Mutating a helical minibinder against a bacterial dehydratase

The starting design is an 84-residue minibinder that lays three of its helices across the strands and neighbouring loops of its target, a bacterial dehydratase.

Starting design: DDEYAEYIMDGMDEEEKEKFKAYLEFRDEYRAIVREAAKTGDEDKYYEEMEALFDKAADELGMDKDKERKNMKEQAEYILAKKQ

Target: MTMQQETKPAVEIGSRIVFTKTISESDVYLYAGITGDFSPNHIDEVYMSAGRYGRRIAHGTLMMGLMSAASARLYLGRTVSLGYDRIRFTAPVFFGDTIATSYTLVRIDEEKRRAYADVECVNQDGAVVAVATNVRAWVD

Structure prediction before any mutation:
């Protein structure tokens, strides 16, 4: 008796995934350790208490890690990321923020074998904290 | 935002452009519903408005309503948690 497995790629425009993660202090310190980015913005609470944000903030680029994690949850077949076009960090991410990252397939270029996804990170207050277009290429 | 839309739509035919514009409306409306729910804590309004949005998105964009309902319920856990 044979059971059918779900292996079909989700290559229809409008295919979408939302990946949710709460950003902790340890996440930020791990990211700092991995990248070497120990800017006071992410590490030094006393320094940040005197600034416009008042508190430490996560690295903007950590949001791209969440975007990558979201992309891995929407199976499009064998693809690799070519990059993130027009990446913008549009609001600070504080420690303890819960970020919902939506990844939505919005364009397929069949001639070039590329997929384009609209990606945005939104916090628990509904504020957009990052946006980009992820471009992926099918690699057979 | 207008520059972003033009960037993505470069090379699309008219049908593809209309579908992408419908997606942008979905995204904007989704953002607005979440922001209002986070501000007011009104769970009933959040669910009612999202259900209407998902019906429209299924019709216009082919979006999976069951998947979006799952996302909506998971999001409610933290959007509404601080509003009492």
């Amino acid at each position: 008796m044979t059971m059918q497995q779900e292996t079909k790629p989700a290559v229809e425009i409008g295919s979408r995934i939302v990946f949710t993660k709460t950003i902790s202090e340890s996440d930020v310190y791990l990211y700092a350790g991995i990248t070497g980015d120990f800017s006071p913005n992410h590490i030094d609470e006393v320094y940040m208490s005197a600034g416009r944000y008042g508190r430490r903030i996560a690295h903007g680029t950590l949001m791209m890690g969440l975007m990558s994690a979201a992309s891995a949850r929407l199976y499009l077949g064998r693809t690799v990321s070519l990059g993130y076009d027009r990446i913008r960090f549009t609001a600070p991410v504080f420690f303890g923020d819960t970020i919902a990252t939506s990844y939505t397939l919005v364009r397929i270029d069949e001639e070039k074998r590329r997929a384009y996804a609209d990606v945005e990170c939104v916090n628990q207050d509904g504020a957009v904290v990052a946006v980009a277009t992820n471009v992926r290429a099918w690699v057979d | 935002d207008d520059e972003y839309a033009e960037y993505i739509m470069d090379g699309m035919d008219e049908e593809e452009k209309e579908k992408f514009k419908a997606y942008l409306e979905f995204r904007d409306e989704y953002r607005a519903i979440v922001r209002e729910a986070a501000k007011t804590g009104d769970e009933d309004k959040y669910y009612e408005e999202m259900e209407a949005l998902f019906d429209k998105a299924a019709d216009e964009l082919g979006m999976d309503k069951d998947k979006e309902r799952k996302n909506m319920k998971e999001q409610a856990e933290y959007i509404l948690a601080k509003k009492q």

The binder's first helix sits by target Arg86, Arg107 and Thr133. Its second helix covers target Val106 and forms salt bridges with target Asp118 and Glu120, while its fourth runs past target Arg16, Val18 and Thr20. Every structure and every verdict on binding here comes from computation, with nothing measured. All mutations are in the binder, and each mutant is compared with its parent, the best design so far.

What does p.Ile8Met + p.Gly62Pro + p.Gln75Arg do?

Prediction: It is expected to enhance affinity, and it becomes the parent. Ile8 had a backbone hydrogen bond to target Arg107 and touched target Thr133, whereas Met8 lies against target Arg107 and Tyr116. Pro62 settles on target Glu12, Ile13 and Gly14, where glycine had no lasting contact, and Arg75 remains peripheral. Binder Glu3 and Tyr7 lose contacts with target Arg86 and Asp85, respectively. Proline may stiffen the loop while adding surface, but this mutant cannot apportion the credit.

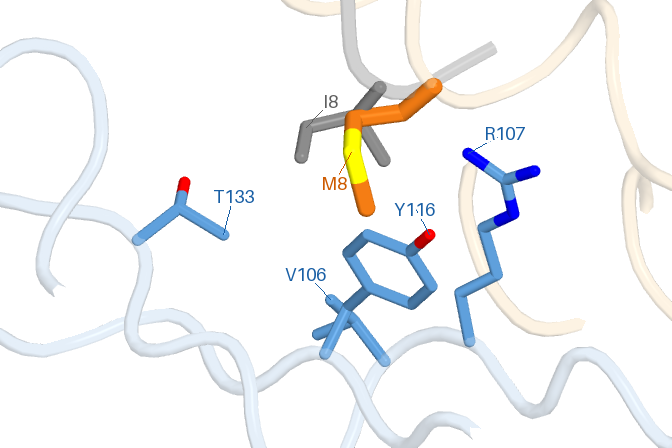
p.Ile8Met, with the old side chain gray, the new one orange, and target Val106, Arg107, Tyr116 and Thr133 blue. In every panel, a dashed line is a polar contact in that particular model; the text goes by what most predictions agree on, which may be fewer bonds.

How does p.Met8Val + p.Glu16Met + p.Phe26Ser fare?

Prediction: Affinity is expected to fall sharply, so the parent stays. No reliable bound arrangement emerges. In the parent, Met8 meets target Arg107 and Tyr116, Glu16 grazes target Ile108, and Phe26 rests on target Arg16. The smaller valine and serine may leave gaps, though the mutations cannot be judged separately.

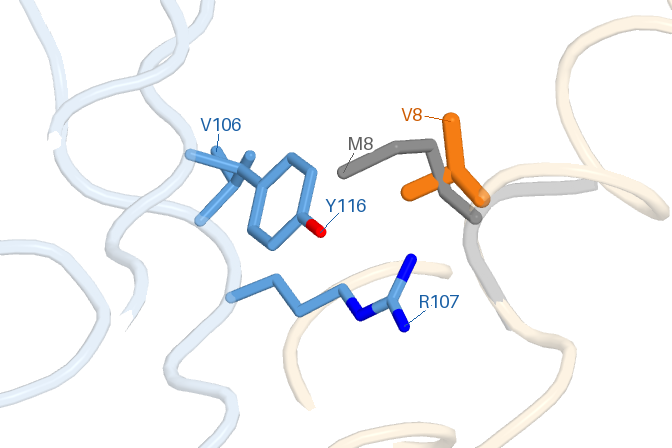
p.Met8Val overlaid on the parent's pose, with target Val106, Arg107 and Tyr116.

What happens with p.Lys67Trp?

Prediction: A large reduction in affinity is expected. Lys67, in the fourth helix, only brushes target Arg16 and Ile17 in this parent, and the mutant cannot be placed with confidence. A rigid indole may fit poorly where a flexible, charged chain was accommodated.

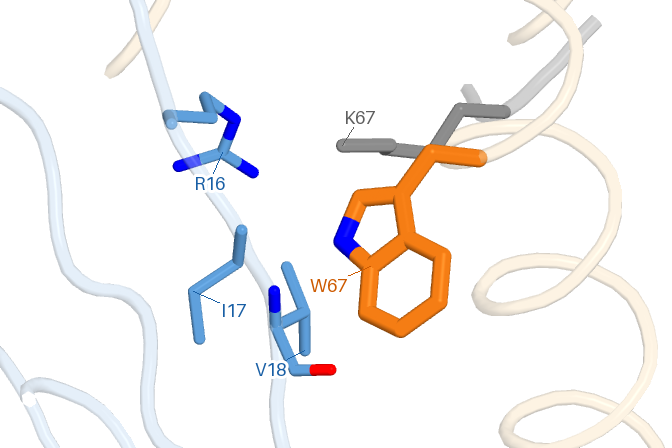
p.Lys67Trp beside target Arg16, Ile17 and Val18.

What is the effect of p.Lys19Ile?

Prediction: It is expected to reduce affinity greatly. Lysine and isoleucine both lean on target Ile13 from the second helix, so the contacts do not explain the result. Lysine's charge or unbranched shape may matter, even next to a hydrophobic partner.

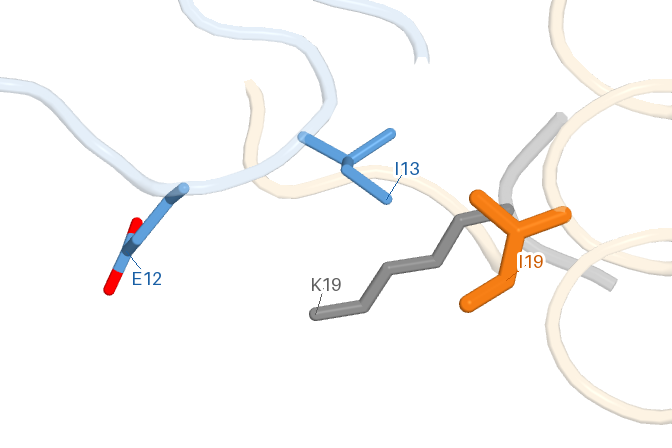
p.Lys19Ile with target Glu12 and Ile13.

How does p.Met8Tyr compare with the parent?

Prediction: Much lower affinity is expected. Tyr8 keeps methionine's contact with target Tyr116 but leaves target Arg107 for Val106 and Thr133, hydrogen bonding to the latter. Farther off, binder Lys82 gains target Gln124 and binder Arg35 loses target Gly126. The site may suit a pliable chain better than a ring, despite the new hydrogen bond.

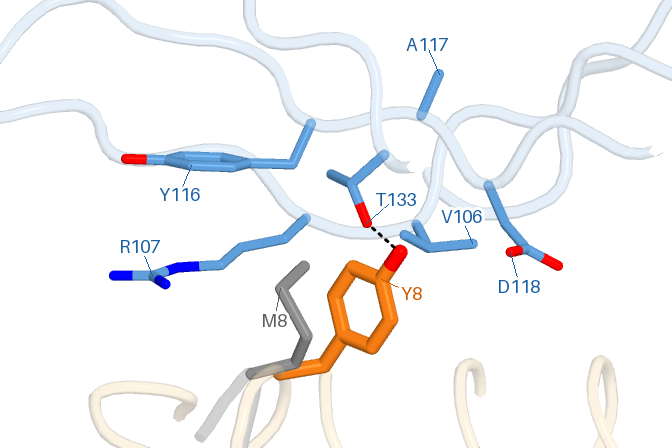
p.Met8Tyr among target Val106, Arg107, Tyr116 and Thr133.

What comes of p.Lys83His?

Prediction: Enhanced affinity is expected, and this mutant is the new parent, carrying Met8, Pro62, Arg75 and His83. Neither lysine nor histidine holds a steady target contact from this end of the fourth helix, and binder Arg35 slips off target Gly126. The contacts leave the gain unexplained.

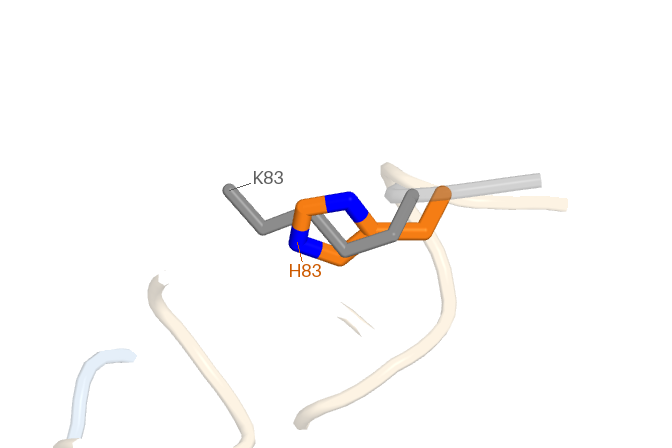
p.Lys83His, with no target residue near enough to draw.

What does p.Pro62Asn do?

Prediction: It is expected to reduce affinity, so proline stays. The loop trades its fit against target Glu12, Ile13 and Gly14 for a hydrogen bond to Glu12, and binder Glu16 loses target Ile13. New hydrogen bonds from binder Tyr4 and Tyr7 to target Asp118 and Asp85 do not compensate. This single change suggests that proline's shape or rigidity is useful here.

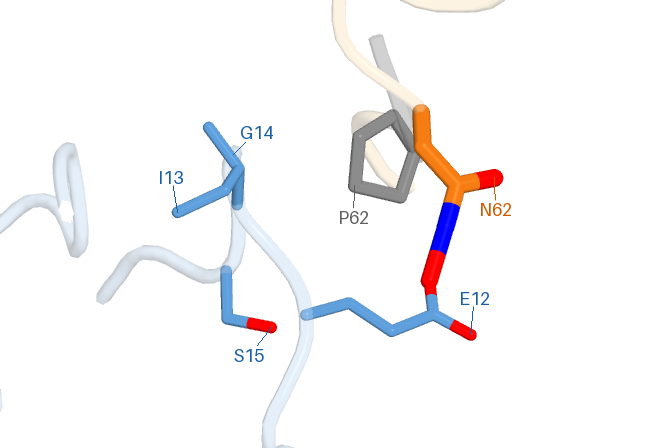
p.Pro62Asn alongside target Glu12, Ile13, Gly14 and Ser15.

What about p.Lys56Arg + p.Pro62Gly + p.Glu68Gln?

Prediction: Together they are expected to reduce affinity steeply. Binder position 56 has no steady target contact with either side chain. Gly62 gives up proline's contacts, and Gln68 still touches target Arg16 but lacks the charge for glutamate's salt bridge. These losses plausibly outweigh new contacts from binder Arg75 to target Ala100 and Val122.

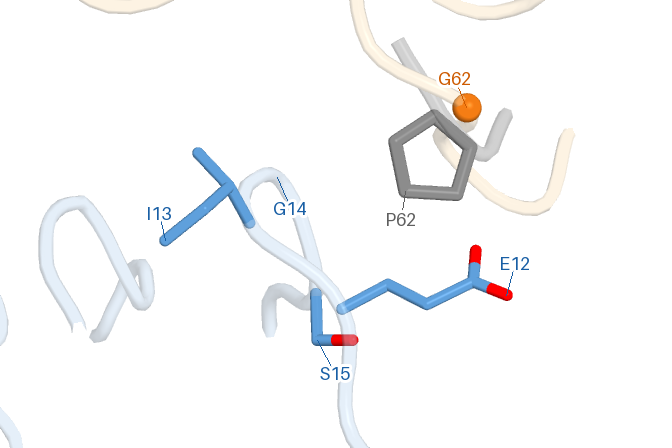
p.Pro62Gly near target Glu12, Ile13, Gly14 and Ser15.

How does p.Tyr78Gln fare?

Prediction: Expected affinity drops a long way. From the fourth helix, Tyr78 spans target Thr20, Thr98 and Gln124, of which glutamine retains only Thr98. The broad ring probably covers this patch in a way a narrow amide cannot. Binder Arg75 gains a hydrogen bond to the backbone of target Asn123, without making up the difference.

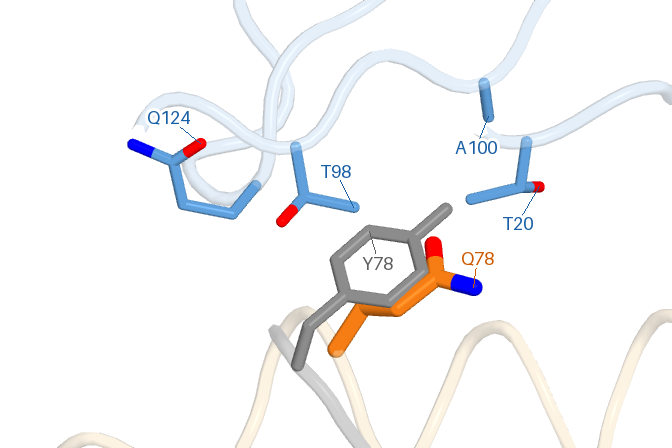
p.Tyr78Gln with target Thr20, Thr98, Ala100 and Gln124.

What follows from p.Pro62Gly + p.Glu68Gln + p.Tyr78Ile?

Prediction: This combination is expected to reduce affinity greatly. Proline's loop contacts disappear, the salt bridge to target Arg16 becomes a simple contact, and Ile78 reaches target Thr98 and Gln124 but misses Thr20. Binder Met63 comes to rest on target Arg16. Each mutation removes something, so all may contribute.

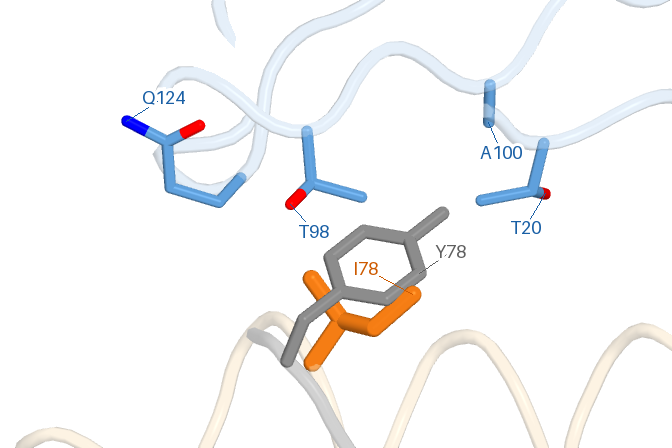
p.Tyr78Ile facing target Thr20, Thr98, Ala100 and Gln124.

What happens with p.Met8Ile + p.Glu68Asn + p.Arg75Gln?

Prediction: A major loss of affinity is expected. Ile8 touches target Val106 and Arg107, leaving target Tyr116 to binder Tyr7. Asn68, shorter than glutamate and neutral, loses target Arg16 altogether, Gln75 has no steady partner, and binder Pro62 parts from target Ile13. The missing salt bridge is one plausible cause among several.

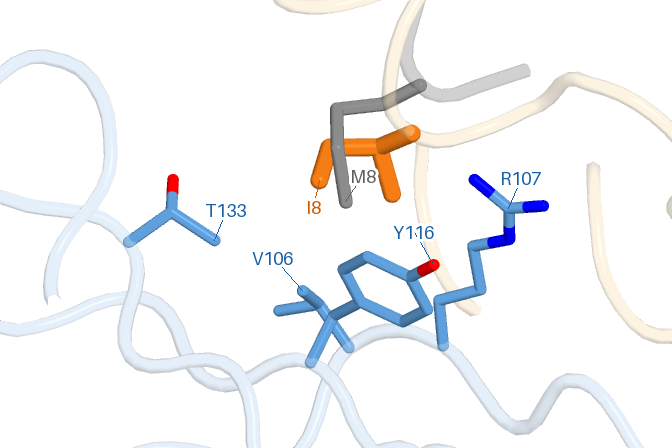
p.Met8Ile beside target Val106, Arg107, Tyr116 and Thr133.

What is the effect of p.Phe20Tyr + p.Phe26Leu + p.Asn71Leu?

Prediction: Affinity is expected to be much reduced. Tyr20 stays on target Val106 and Leu71 on target Val18, but Leu26 loses phenylalanine's contact with target Arg16. Removing a ring from beside arginine could be costly, as could bringing a hydroxyl to a nonpolar spot. These effects are not separated here.

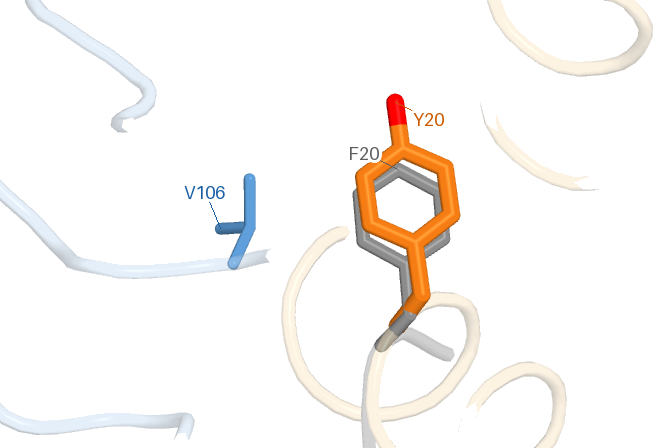
p.Phe20Tyr next to target Val106.

How does p.Tyr23Ser + p.Asn71Tyr + p.Lys82Arg compare?

Prediction: It is expected to reduce affinity. Tyr23 covers target Thr104 and Val106 and hydrogen bonds to target Asp118, whereas serine only skims the surface. Tyr71 adds a contact with target Ile17 and a hydrogen bond to the backbone of target Val18. Arg82 preserves the salt bridge to target Asp125 and also meets target Gln124. These additions may partly cushion the loss of the Tyr23 ring.

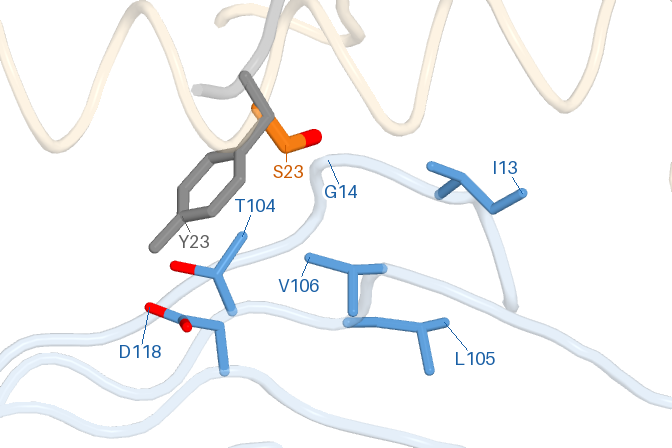
p.Tyr23Ser with target Ile13, Thr104, Val106 and Asp118.

What does p.Met8Gln do?

Prediction: A sharp reduction in affinity is expected. The model finds no dependable placement for this mutant. Glutamine is close to methionine in length but polar, which suggests that the contact with target Arg107 and Tyr116 relies on nonpolar character as well as reach.

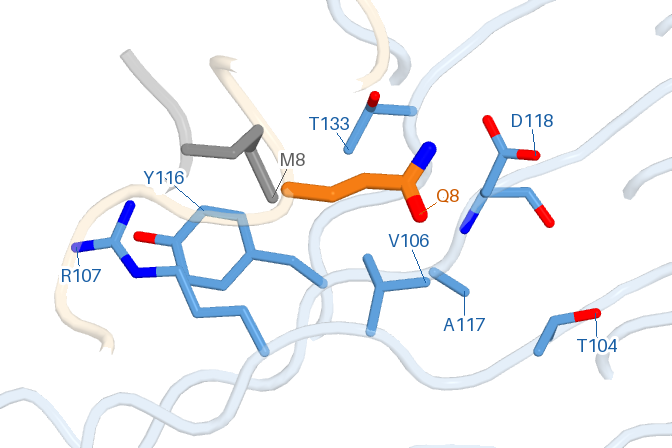
p.Met8Gln overlaid on the parent's pose, near target Val106, Arg107, Tyr116 and Thr133.

What comes of p.Met12Ser + p.Arg35Tyr + p.Leu61Thr?

Prediction: These are expected to reduce affinity severely, and the binding arrangement becomes uncertain. In the parent, Met12 lies on target Arg107, Arg35 grazes the target loop around Gly126, and Leu61 lightly meets target Ile13 and Gly14. Replacing hydrophobic loop residues with small polar ones might loosen the interface or the binder's fold, but no single cause is established.

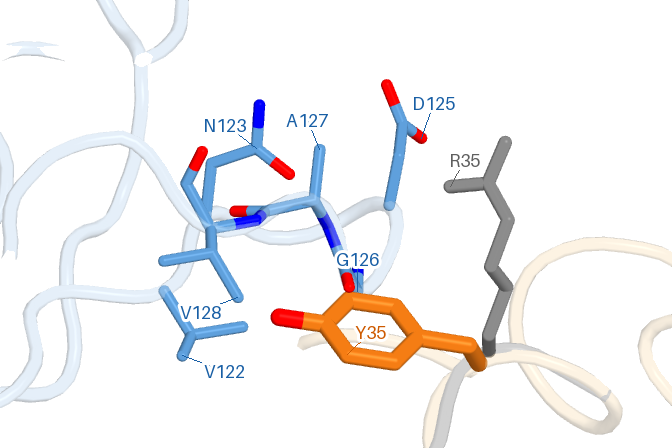
p.Arg35Tyr superimposed on the parent's pose, by target Asp125, Gly126, Ala127 and Val128.

What about p.Arg75Lys?

Prediction: Lower affinity is expected. Arginine lightly touches target Val18, Ala100 and Ser102, while lysine brushes only Ala100. Binder Glu16 loses target Ile13, and binder Tyr4 gains a hydrogen bond to target Asp118. Since the charge is unchanged, arginine's broader tip may matter, though such faint contacts explain little.

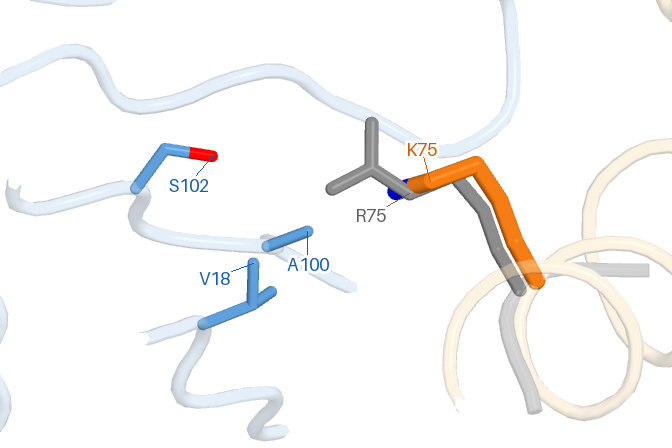
p.Arg75Lys with target Val18, Ala100 and Ser102.

How does p.Arg27Tyr fare?

Prediction: It is expected to reduce affinity by a wide margin. Arg27 forms a salt bridge with target Asp118 and lies against target Glu120, and with tyrosine no trustworthy complex is obtained. This acidic patch probably calls for a positive charge, which a neutral ring cannot supply.

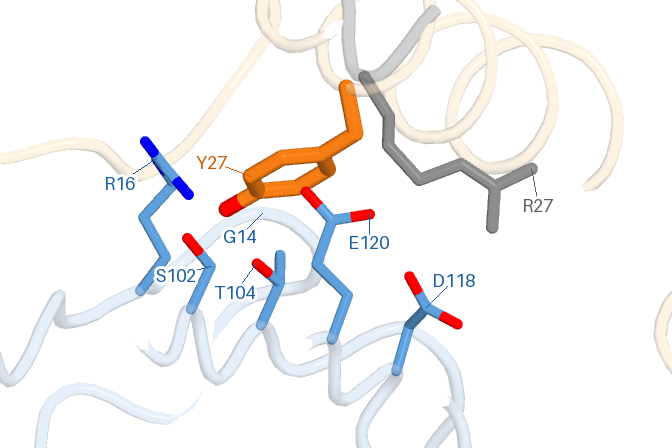
p.Arg27Tyr laid over the parent's pose, with target Arg16, Thr104, Asp118 and Glu120.

What happens with p.Tyr7Leu?

Prediction: Expected affinity falls far below the parent's. Tyr7 only grazes target Arg107, and leucine has no lasting target contact. Binder Asp1 gains a salt bridge to target Arg86, while binder Glu16 loses target Ile13. These modest shifts do not account for so large an effect.

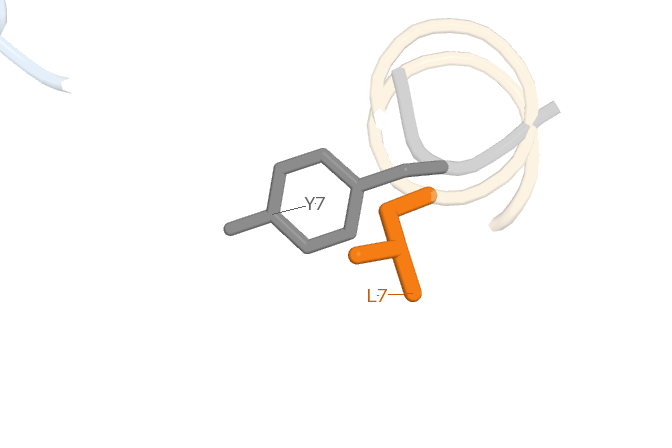
p.Tyr7Leu, with no target residue within drawing distance.

What is the effect of p.Pro62Ala + p.Glu68Leu + p.Arg75Gln?

Prediction: Greatly reduced affinity is expected, and the parent is kept. Ala62 scarcely reaches target Glu12, Leu68 turns the salt bridge with target Arg16 into a glancing touch, and Gln75 loses arginine's light contacts. The combined losses seem to outweigh gains elsewhere, including binder Met63 settling on target Arg16.

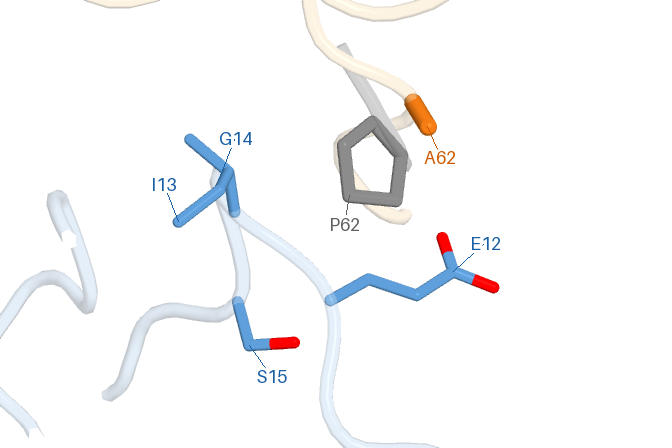
p.Pro62Ala beside target Glu12, Ile13, Gly14 and Ser15.

Which design is best overall?

It is the starting design with p.Ile8Met + p.Gly62Pro + p.Gln75Arg + p.Lys83His. Together these are expected to enhance affinity greatly over the start, and the interface is predicted with confidence.

Final design: DDEYAEYMMDGMDEEEKEKFKAYLEFRDEYRAIVREAAKTGDEDKYYEEMEALFDKAADELPMDKDKERKNMKERAEYILAKHQ

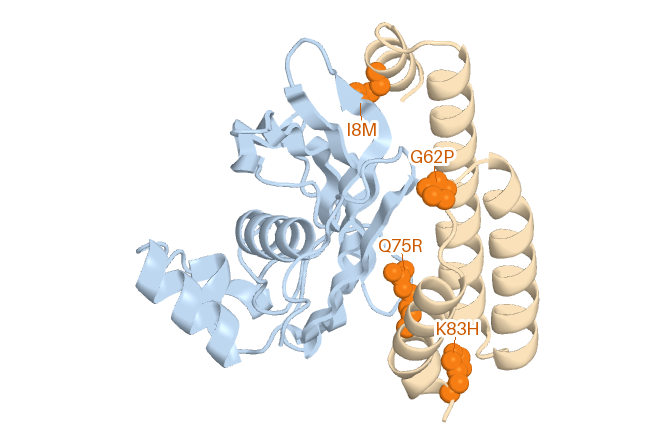
The whole final complex, with the target pale blue, the binder pale orange, and side chains that differ from the start as orange spheres.

What does this target want from a binder?

Judging from single mutations, the predictions favor flexible, nonpolar methionine at binder position 8 against target Arg107 and Tyr116, and arginine at 27 by target Asp118 and Glu120. They also favor proline at 62 against target Glu12 to Gly14, and a broad tyrosine ring at 78 across target Thr20, Thr98 and Gln124. With less certainty, because the evidence comes from combined mutations, they favor acidic Glu68 and aromatic Phe26 around target Arg16, and the rings of Phe20 and Tyr23 over target Val106. Binder Tyr7, Lys19, Lys67, Arg75 and His83 are preferred to the alternatives tried, although their contacts do not say why.

The predictions argue against removing the charge from these salt bridges, shrinking the interface rings, or putting a polar or aromatic side chain at binder position 8. They also discourage trading a close fit for a hydrogen bond, an exchange that lowers expected affinity at both binder positions 8 and 62.